Shaping an antibody against NAD kinase

On NAD kinase from Syntrophomonas wolfei subsp. wolfei, our antibody Fv covers a patch of strands and loops where charged and hydrophobic side chains mingle with exposed backbone. Every structure and effect on binding here comes from computation rather than experiment.

The target: MKIILVNNRFKENTEKKAQEIAGQLSALNVEVIIDNGLDEPYAGTVDFIMVLGGDGTMLRAARRYGQRAIPVLGVNMGTVGFLSNIEINELAEYLPLILREEYSLEARMMLEVAVFQQQSLLTRVFCLNELLLRSNSPRMLSFALEISGQKLEPYRGDGLIVSTTTGSTAYSLSAGGPIADPQLDAFIVTPVASHIINKRPLVVSPEREISLHLLEEREAIIGIDGQIKMDFGAENRVLIKRAPHPLLMVNLKAKPFFTSIDRSLQRQ

The starting binder: VH: QVQLVESGGGVVQPGRSLRLSCTASGFTFSSYGVHWVRQAPGKGLEWVAAISYEGSNKYYAESVKGRFTISRDNSKNILFLQMDSLRLEDTAVYYCAKDRIYYGKSFYGMDVWGQGTLVTFSS VL: DIQMTQSPSSVSASVGDRVTITCRASQGIKSWLAWYQQKPGKAPKLLIYAASSLQSGVPSRFSGSGSGSDFTLTISSLQPEDFATYYCQQDNYFPLTFGGGTKVEHK

The two are predicted to dock like this:
């Protein structure tokens, strides 16, 4: 059995703990590849991915490995997030189930994001939470949104979020979007500080294709999962689809989603 | 230079057929939607047809639906208009025009035009 | 089909004048309206798209406004090269449709 162990190298406790867990797994004849973010994603065949850390570390793992249909387990090492399933002090208890593959999987929709400059593809990325288009200056943006070939009224404001249901509790929520059950597949399109009266968040079928482009020269940014940023201008366009594969999240311990929402809302 | 050049116009008899071509250069033709627009002598502009960048979506004005067929060959950078069952009211200069947005499934304005090709009838 | 009604059909104006041309759609087209300029014997030239967005290379004396059904093209100070025919076009619904044109000519 071969496992990728994902951690965040900038947190000393997670690095030490990752090495301890790797040693424990090696003693059980499990081959361990550590991904601390320094190197390119491991390209070889693996059976399981274990993420040590919070939601941010899970987002990176999803972008790197989410399209490979590999089970991904979130292991919390501190503050409980939306994407962890077990606590670090419970790992020894659940490790036999992991090794015997005695767990269920929950599919979480991802976005496929393609960014163009003029006619050329600049990049294609996959993300778990959201794409953000936002102004990078005091001036508001004017931009076009197309959903499956249908042009909506042009948007005017600070920007727009296109999120998954998993991303509904992230930036989309702060911008006024609805909380969505992560077991649903949908796009959630949330305006950011819209100046157009009655622009409301939209919930859109995951079968749709979404595109964005600016209608005026302005300094803008595309943000991905709050972790990747790129400049966006009048010569750019972004296309968004449901990614070919969902993230396969391991479920060893029941985690009541709606209880987690209440706690997270109180922490604002 | 971004350029569109129409050809295939001429004098025909009513009821006959004609195929117009539009050759594109100076840009990636396969990335853009393209249009045919016509203008009868002394008259205004009339949109005729459009085709999406990949060629799968085709749209027609009611006056030409069923008689005209728009198509494209992205490997040769050519737009076509097959005009069947021609009528006297089809007399016009025919322009091809590029849409401004690449990889769009809709159309956002015609930013580059050819100089046109004239279709007339022997009278 | 969306009917696009332009007024006036012609305007006599002098260099330096402010010229205003209106365009009305028979039903709401959001802000999806373009303006074109055409000189005799020439292909049309895109001026404005999405009601108010200025095409690259078009002088800033041209501006567009409006949404829904009512739209305006304004030339703030007419220049000798602006004597031409102007067309609006909606691109919200198929078939795409042009207005009848407005000729701006020498007084």
């Amino acid at each position: 059995m071969k496992i990728i162990l994902v951690n965040n190298r900038f947190k000393e406790n997670t690095e030490k703990k990752a090495q301890e867990i790797a040693g424990q797994l090696s003693a059980l004849n499990v081959e361990v590849i550590i991904d601390n973010g320094l190197d390119e994603p491991y390209a070889g065949t693996v059976d399981f991915i274990m993420v040590l850390g919070g939601d941010g570390t899970m987002l990176r793992a999803a972008r790197r490995y989410g399209q490979r249909a590999i089970p991904v387990l979130g292991v919390n090492m501190g503050t409980v997030g939306f994407l962890s399933n077990i606590e670090i002090n419970e790992l020894a208890e659940y490790l036999p189930l992991i090794l015997r593959e005695e767990y269920s999987l929950e599919a979480r929709m991802m976005l496929e994001v393609a960014v163009f400059q003029q006619q050329s593809l600049l990049t294609r990325v996959f993300c778990l939470n959201e794409l953000l288009l936002r102004s990078n200056s005091p001036r508001m943006l004017s931009f076009a949104l197309e959903i499956s070939g249908q042009k909506l009224e042009p948007y005017r404001g600070d920007g727009l979020i296109v999120s998954t249901t998993t991303g509904s509790t992230a930036y989309s929520l702060s911008a006024g979007g609805p909380i969505a059950d992560p077991q649903l597949d949908a796009f959630i399109v949330t305006p950011v500080a819209s100046h157009i009266i009655n622009k409301r968040p939209l919930v859109v079928s995951p079968e749709r294709e979404i595109s964005l482009h600016l209608l005026e020269e302005r300094e803008a940014i595309i943000g991905i999962d709050g972790q990747i940023k790129m400049d966006f201008g009048a010569e750019n366009r972004v296309l968004i689809k449901r990614a070919p594969h969902p993230l396969l999240m391991v479920n060893l311990k029941a985690k009541p989603f709606f209880t987690s929402i209440d706690r997270s809302l109180q922490r604002q | 230079q971004v350029q569109l050049v129409e050809s295939g116009g001429g004098v025909v008899q009513p009821g006959r057929s004609l195929r117009l071509s539009c050759t594109a250069s100076g840009f990636t033709f396969s990335s853009y939607g393209v249009h045919w627009v016509r203008q009868a002598p002394g008259k205004g502009l009339e949109w005729v047809a459009a085709i999406s960048y990949e060629g799968s979506n085709k749209y027609y004005a009611e006056s030409v639906k069923g008689r005209f067929t728009i198509s494209r060959d992205n490997s040769k950078n050519i737009l076509f208009l097959q005009m069947d069952s021609l009528r006297l009211e089809d007399t016009a200069v025919y322009y091809c025009a590029k849409d401004r947005i690449y990889y769009g499934k809709s159309f956002y304005g015609m930013d580059v035009w050819g100089q046109g090709t004239l279709v007339t009838f022997s009278s | 089909d969306i009917q696009m009604t332009q007024s006036p059909s012609s305007v006599s104006a002098s260099v330096g004048d402010r010229v205003t041309i209106t365009c009305r759609a028979s039903q709401g087209i959001k802000s999806w309206l373009a303006w074109y300029q055409q000189k005799p014997g020439k292909a049309p030239k895109l001026l404005i798209y999405a009601a108010s967005s200025l095409q690259s290379g078009v002088p800033s004396r041209f501006s567009g406004s409006g949404s829904g059904s009512d739209f305006t093209l304004t030339i703030s100070s007419l220049q000798p090269e602006d004597f031409a025919t102007y067309y609006c076009q909606q691109d919200n619904y198929f078939p795409l449709t042009f207005g009848g044109g407005t000729k701006v000519e020498h007084k």

Numbering runs sequentially along each chain. Binder residues carry VH or VL, and all others are the target's. Each step modifies the incumbent, the best design so far.

Problem. In VH we make G to Y at position 104 and K to G at 105. The glycine grazes E146 and R237, while the lysine pairs with E209 and hydrogen-bonds E146 through its backbone. Does the binder attach better?

Solution. No, it is predicted to attach about as before, so the incumbent stays. The tyrosine only brushes E146 and the lysine's bonds vanish, perhaps offset by new contacts elsewhere.

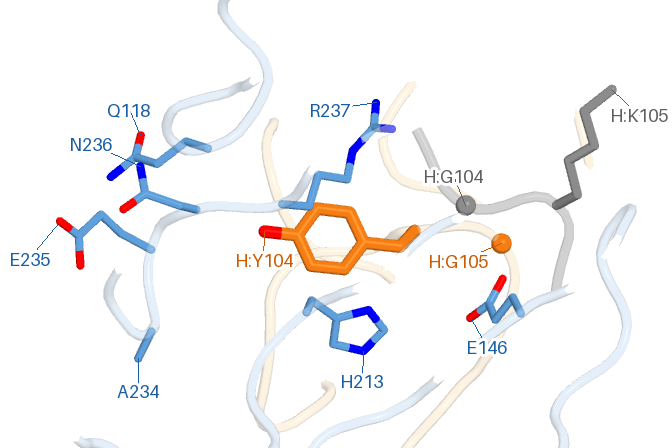
VH G to Y at 104 and K to G at 105 near E146 and R237, with old side chains gray, new ones orange and target residues blue. Only one of the repeated predictions is pictured each time, with dashes for its possible hydrogen bonds; the text follows the consensus of the predictions, so the two can differ.

Problem. Take VH G to S at position 104 and F to I at 107. The glycine hardly reaches the target, and the phenylalanine's backbone bonds to K151. How would you describe the impact?

Solution. Strongly positive, by prediction, and both replacements carry forward. The serine hydrogen-bonds E146, while the isoleucine keeps the backbone bond. A small hydroxyl meeting a carboxylate is the likelier cause, though neither replacement is tested alone.

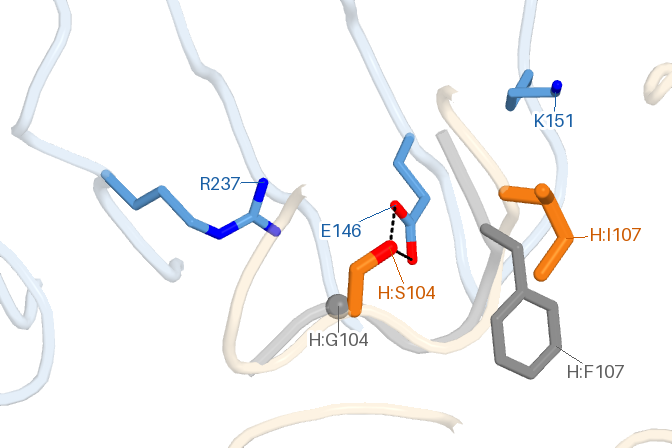
VH G to S at 104 and F to I at 107, with E146, K151 and R237.

Problem. VH R100 lightly touches H213 and L215. With R to L at position 100, is binding tighter than the incumbent's?

Solution. No, it is modelled as about equally tight, and the arginine stays. Leucine finds no lasting contact, suggesting this position contributes little.

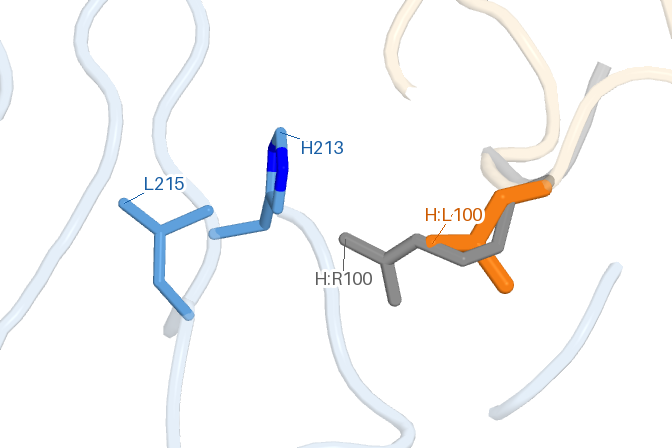
VH R to L at 100, with H213 and L215.

Problem. Try VH Y to F at position 103, VH I to F at 107 and VL F to R at 94. The tyrosine rests on F116 and Q119 and bonds to the latter's backbone, the isoleucine's backbone holds K151, and VL F94 has no steady partner. Does attachment improve?

Solution. Yes, slightly in the prediction, making this the incumbent. VH F103 keeps the packing without the hydroxyl bond, VH F107 still holds K151, and VL R94 bonds to the backbone of G149. Arginine's reach may help, but the credit cannot be divided.

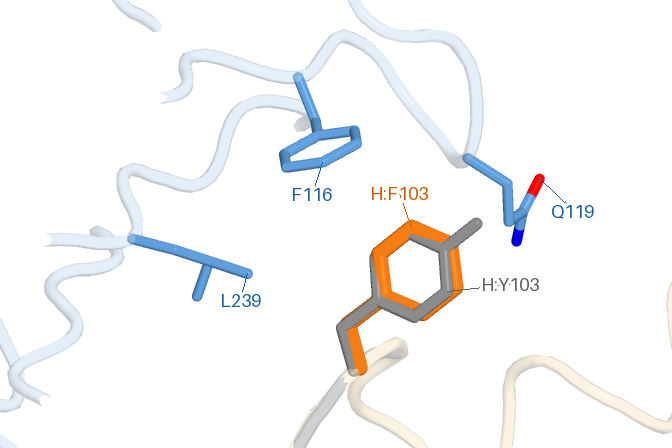
VH Y to F at 103, with F116, Q119 and L239.

Problem. VH F103 lies against F116 and Q119. What is the impact of F to W at position 103?

Solution. Strongly negative, as computed, so we discard it. Tryptophan keeps both partners and adds a backbone bond to R237, but VH I101, Y102 and K105 each lose contact with a target residue. The larger ring probably displaces its own loop.

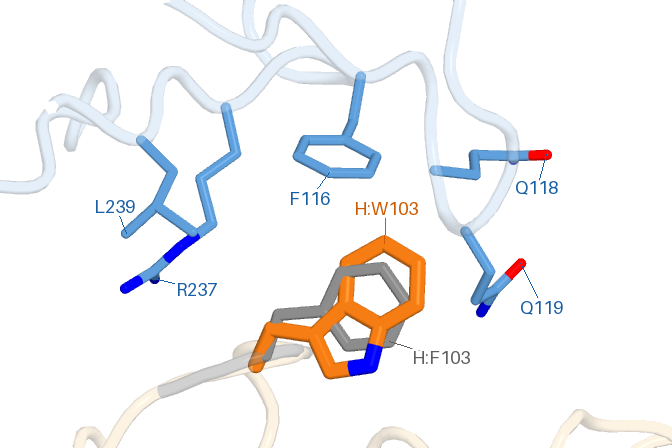
VH F to W at 103, with F116, Q119 and R237.

Problem. Consider VH S to Y at position 52, which has no stable contact, with F to Y at 103, beside F116 and Q119. Does this bind more tightly?

Solution. No, less tightly by prediction, and the incumbent stands. VH Y103 regains its bond to Q119, VH Y52 finds no partner, and VL R94 loses G149. Bulk at VH position 52 may disturb the interface indirectly.

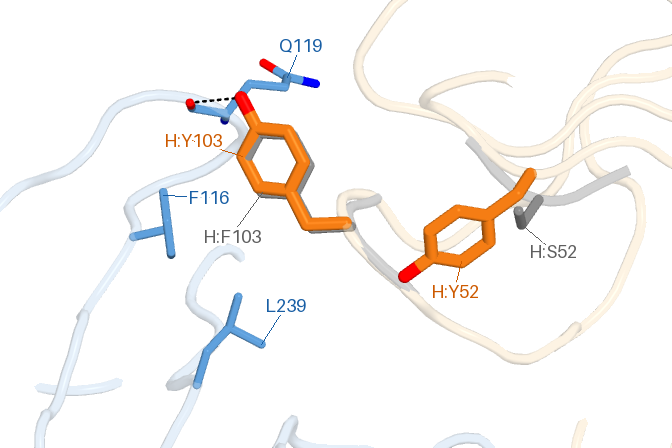
VH F to Y at 103 and S to Y at 52, with F116 and Q119.

Problem. Now make VH S to Y at position 31, Y to E at 102, S to Q at 106 and F to E at 107. VH S31 grazes Q119, VH Y102 nestles among F116, Q118, Q119 and R237 while bonding to target backbone, and VH S106 and F107 meet K151. Does the binder attach better?

Solution. No, it is predicted to attach far less well and is dropped. The binder cannot be placed reliably, so its contacts are unknown. Trading a well-packed ring for a charge at VH position 102 is one plausible cause.

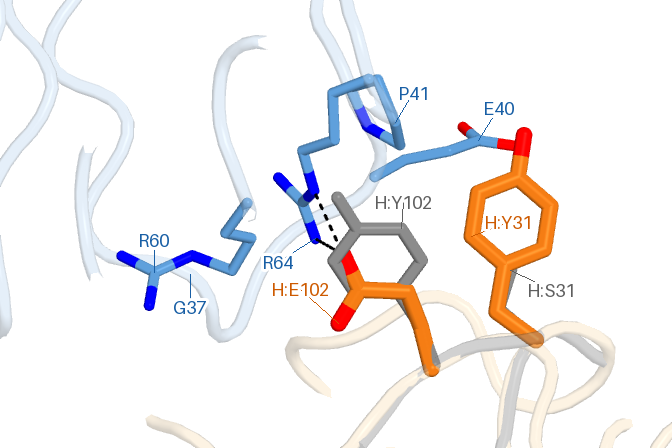
VH Y to E at 102 and S to Y at 31, with the earlier binder overlaid on the new pose near E40, R60 and R64.

Problem. Pair VH F to Y at position 103, against F116 and Q119, with S to H at 104, where serine bonds to E146. How would you judge the effect?

Solution. Probably negative in the model, so neither is kept. Histidine touches more surface and bonds to H213, but the E146 bond goes, as do those between VH Y102 and R237. Extra packing apparently fails to repay them.

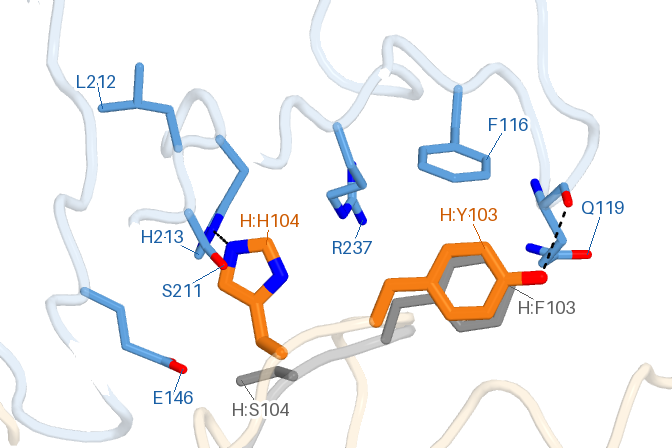
VH F to Y at 103 and S to H at 104, with F116, E146, H213 and R237.

Problem. Combine VH R to T at position 100, F to Y at 103 and S to A at 106 with VL S to H at 53. The arginine has no steady partner, the phenylalanine meets F116 and Q119, VH S106 lies on E146, G149 and K151, and VL S53 bonds to the backbone of L215. Is binding tighter?

Solution. Yes, slightly tighter as predicted, and all four carry forward. VL H53 keeps the serine's bond, adds one to S142 and leans on L215 and E216. VH Y103 bonds to Q119 and R237, VH A106 preserves the packing, and VH T100 stays free. The added bonds may explain the gain, though no replacement is isolated.

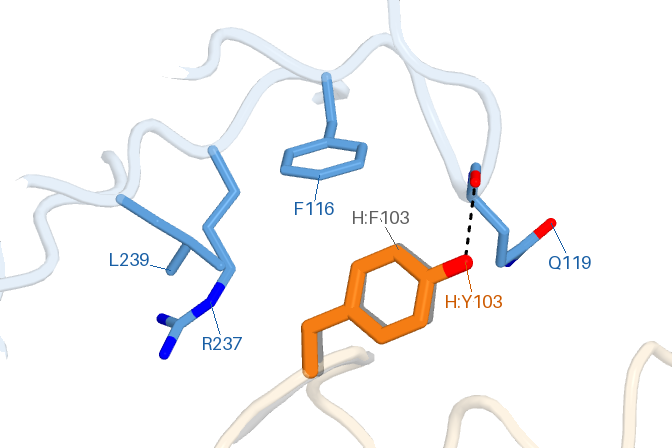
VH F to Y at 103, with F116, Q119 and R237.

Problem. Make VH T to R at position 100, which lacks contacts, and Y to I at 103, which engages F116, Q119 and R237. Would you say attachment improves?

Solution. No, it is computed to be about as before, and we keep the incumbent. Arginine skims H213, and isoleucine retains F116 and R237 but loses Q119. New bonds from VH Y102 and VL H53 may compensate.

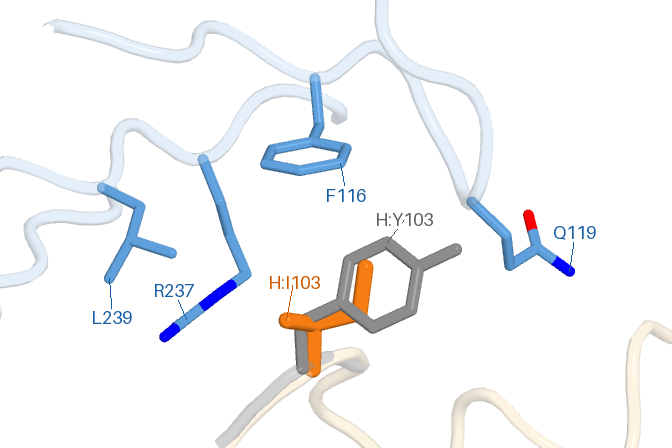
VH Y to I at 103, with F116, Q119 and R237.

Problem. Neither VH D99 nor VH T100 steadily touches the target. What follows from D to E at position 99 with T to R at 100?

Solution. Most likely a loss in predicted binding, so the pair is set aside. Neither new residue engages the target, and VL R94 releases G149. The contacts offer no direct explanation.

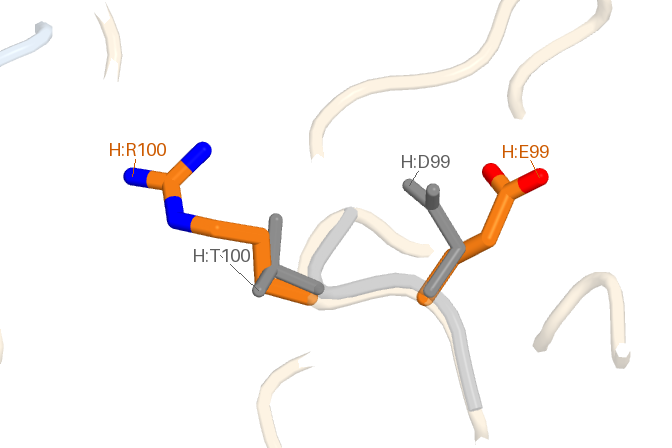
VH D to E at 99 and T to R at 100, with no target residue near enough to draw.

Problem. Take VH T to R at position 100 with S to P at 104. The threonine is unengaged, and the serine bonds to E146. Does this variant bind more tightly?

Solution. No, probably less tightly in the model, and the incumbent remains. Arginine gains nothing, proline merely grazes E146, and VH Y103 loses its backbone bond to R237. Proline cannot donate a hydrogen bond and may also strain the loop.

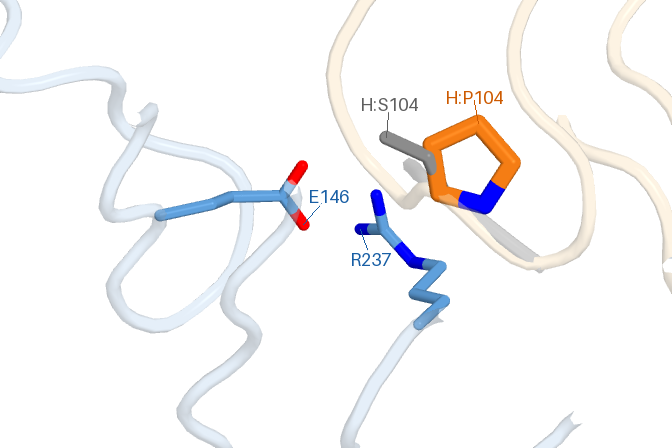
VH S to P at 104, with E146 and R237.

Problem. Suppose VH T to R at position 100 accompanies VL I to V at 29, where neither old residue holds the target. Does the binder attach better?

Solution. No, predicted attachment is about the same, and neither is adopted. Arginine brushes H213 and valine makes no lasting contact, leaving the interface essentially unchanged.

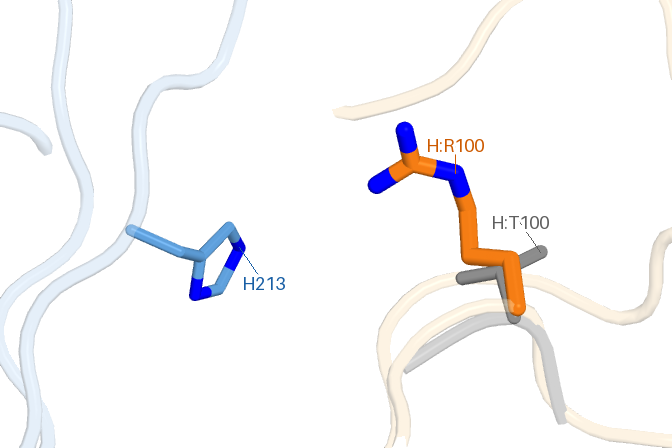
VH T to R at 100, with H213.

Problem. Join VH T to R at position 100 with VL Q to L at 89, again positions without stable contacts. How would you describe the impact?

Solution. Negligible, by prediction, so the incumbent stays. Both new side chains remain unengaged, which presumably explains it.

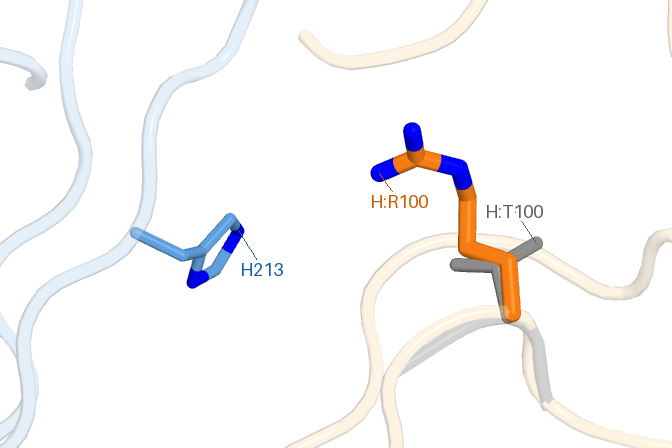
VH T to R at 100, beside H213.

The best design comes from the ninth step and is predicted to bind far better than the start, with a confidently modelled interface. It carries VH T100, S104 and A106, and VL H53 and R94.

Its sequence: VH: QVQLVESGGGVVQPGRSLRLSCTASGFTFSSYGVHWVRQAPGKGLEWVAAISYEGSNKYYAESVKGRFTISRDNSKNILFLQMDSLRLEDTAVYYCAKDTIYYSKAFYGMDVWGQGTLVTFSS VL: DIQMTQSPSSVSASVGDRVTITCRASQGIKSWLAWYQQKPGKAPKLLIYAASHLQSGVPSRFSGSGSGSDFTLTISSLQPEDFATYYCQQDNYRPLTFGGGTKVEHK

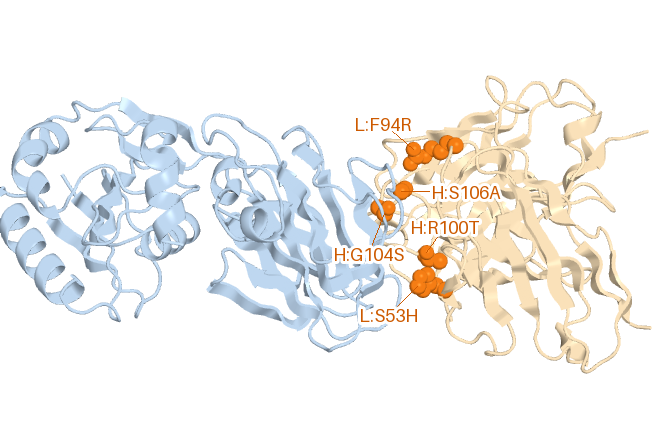
The final complex, with the target pale blue, the binder pale orange and side chains that differ from the start as orange spheres.

What, then, does this target want? The predictions favor a third VH loop that lays Y102 among F116, Q118 and R237 and keeps its backbone bonds to E146 and K151. VH position 103 accepts tyrosine, phenylalanine or isoleucine in the combinations tried, while VH position 104 appears to prefer a small hydrogen-bond donor facing E146.

In the favored models, VL W32 covers P154 and L215, VL D91 pairs its negative charge with K151, and the polar VL H53 and R94 reach S142 and G149. The predictions argue against tryptophan at VH position 103, probably against histidine or proline at VH position 104, and against a broad rewrite that puts acids in place of VH Y102 and F107.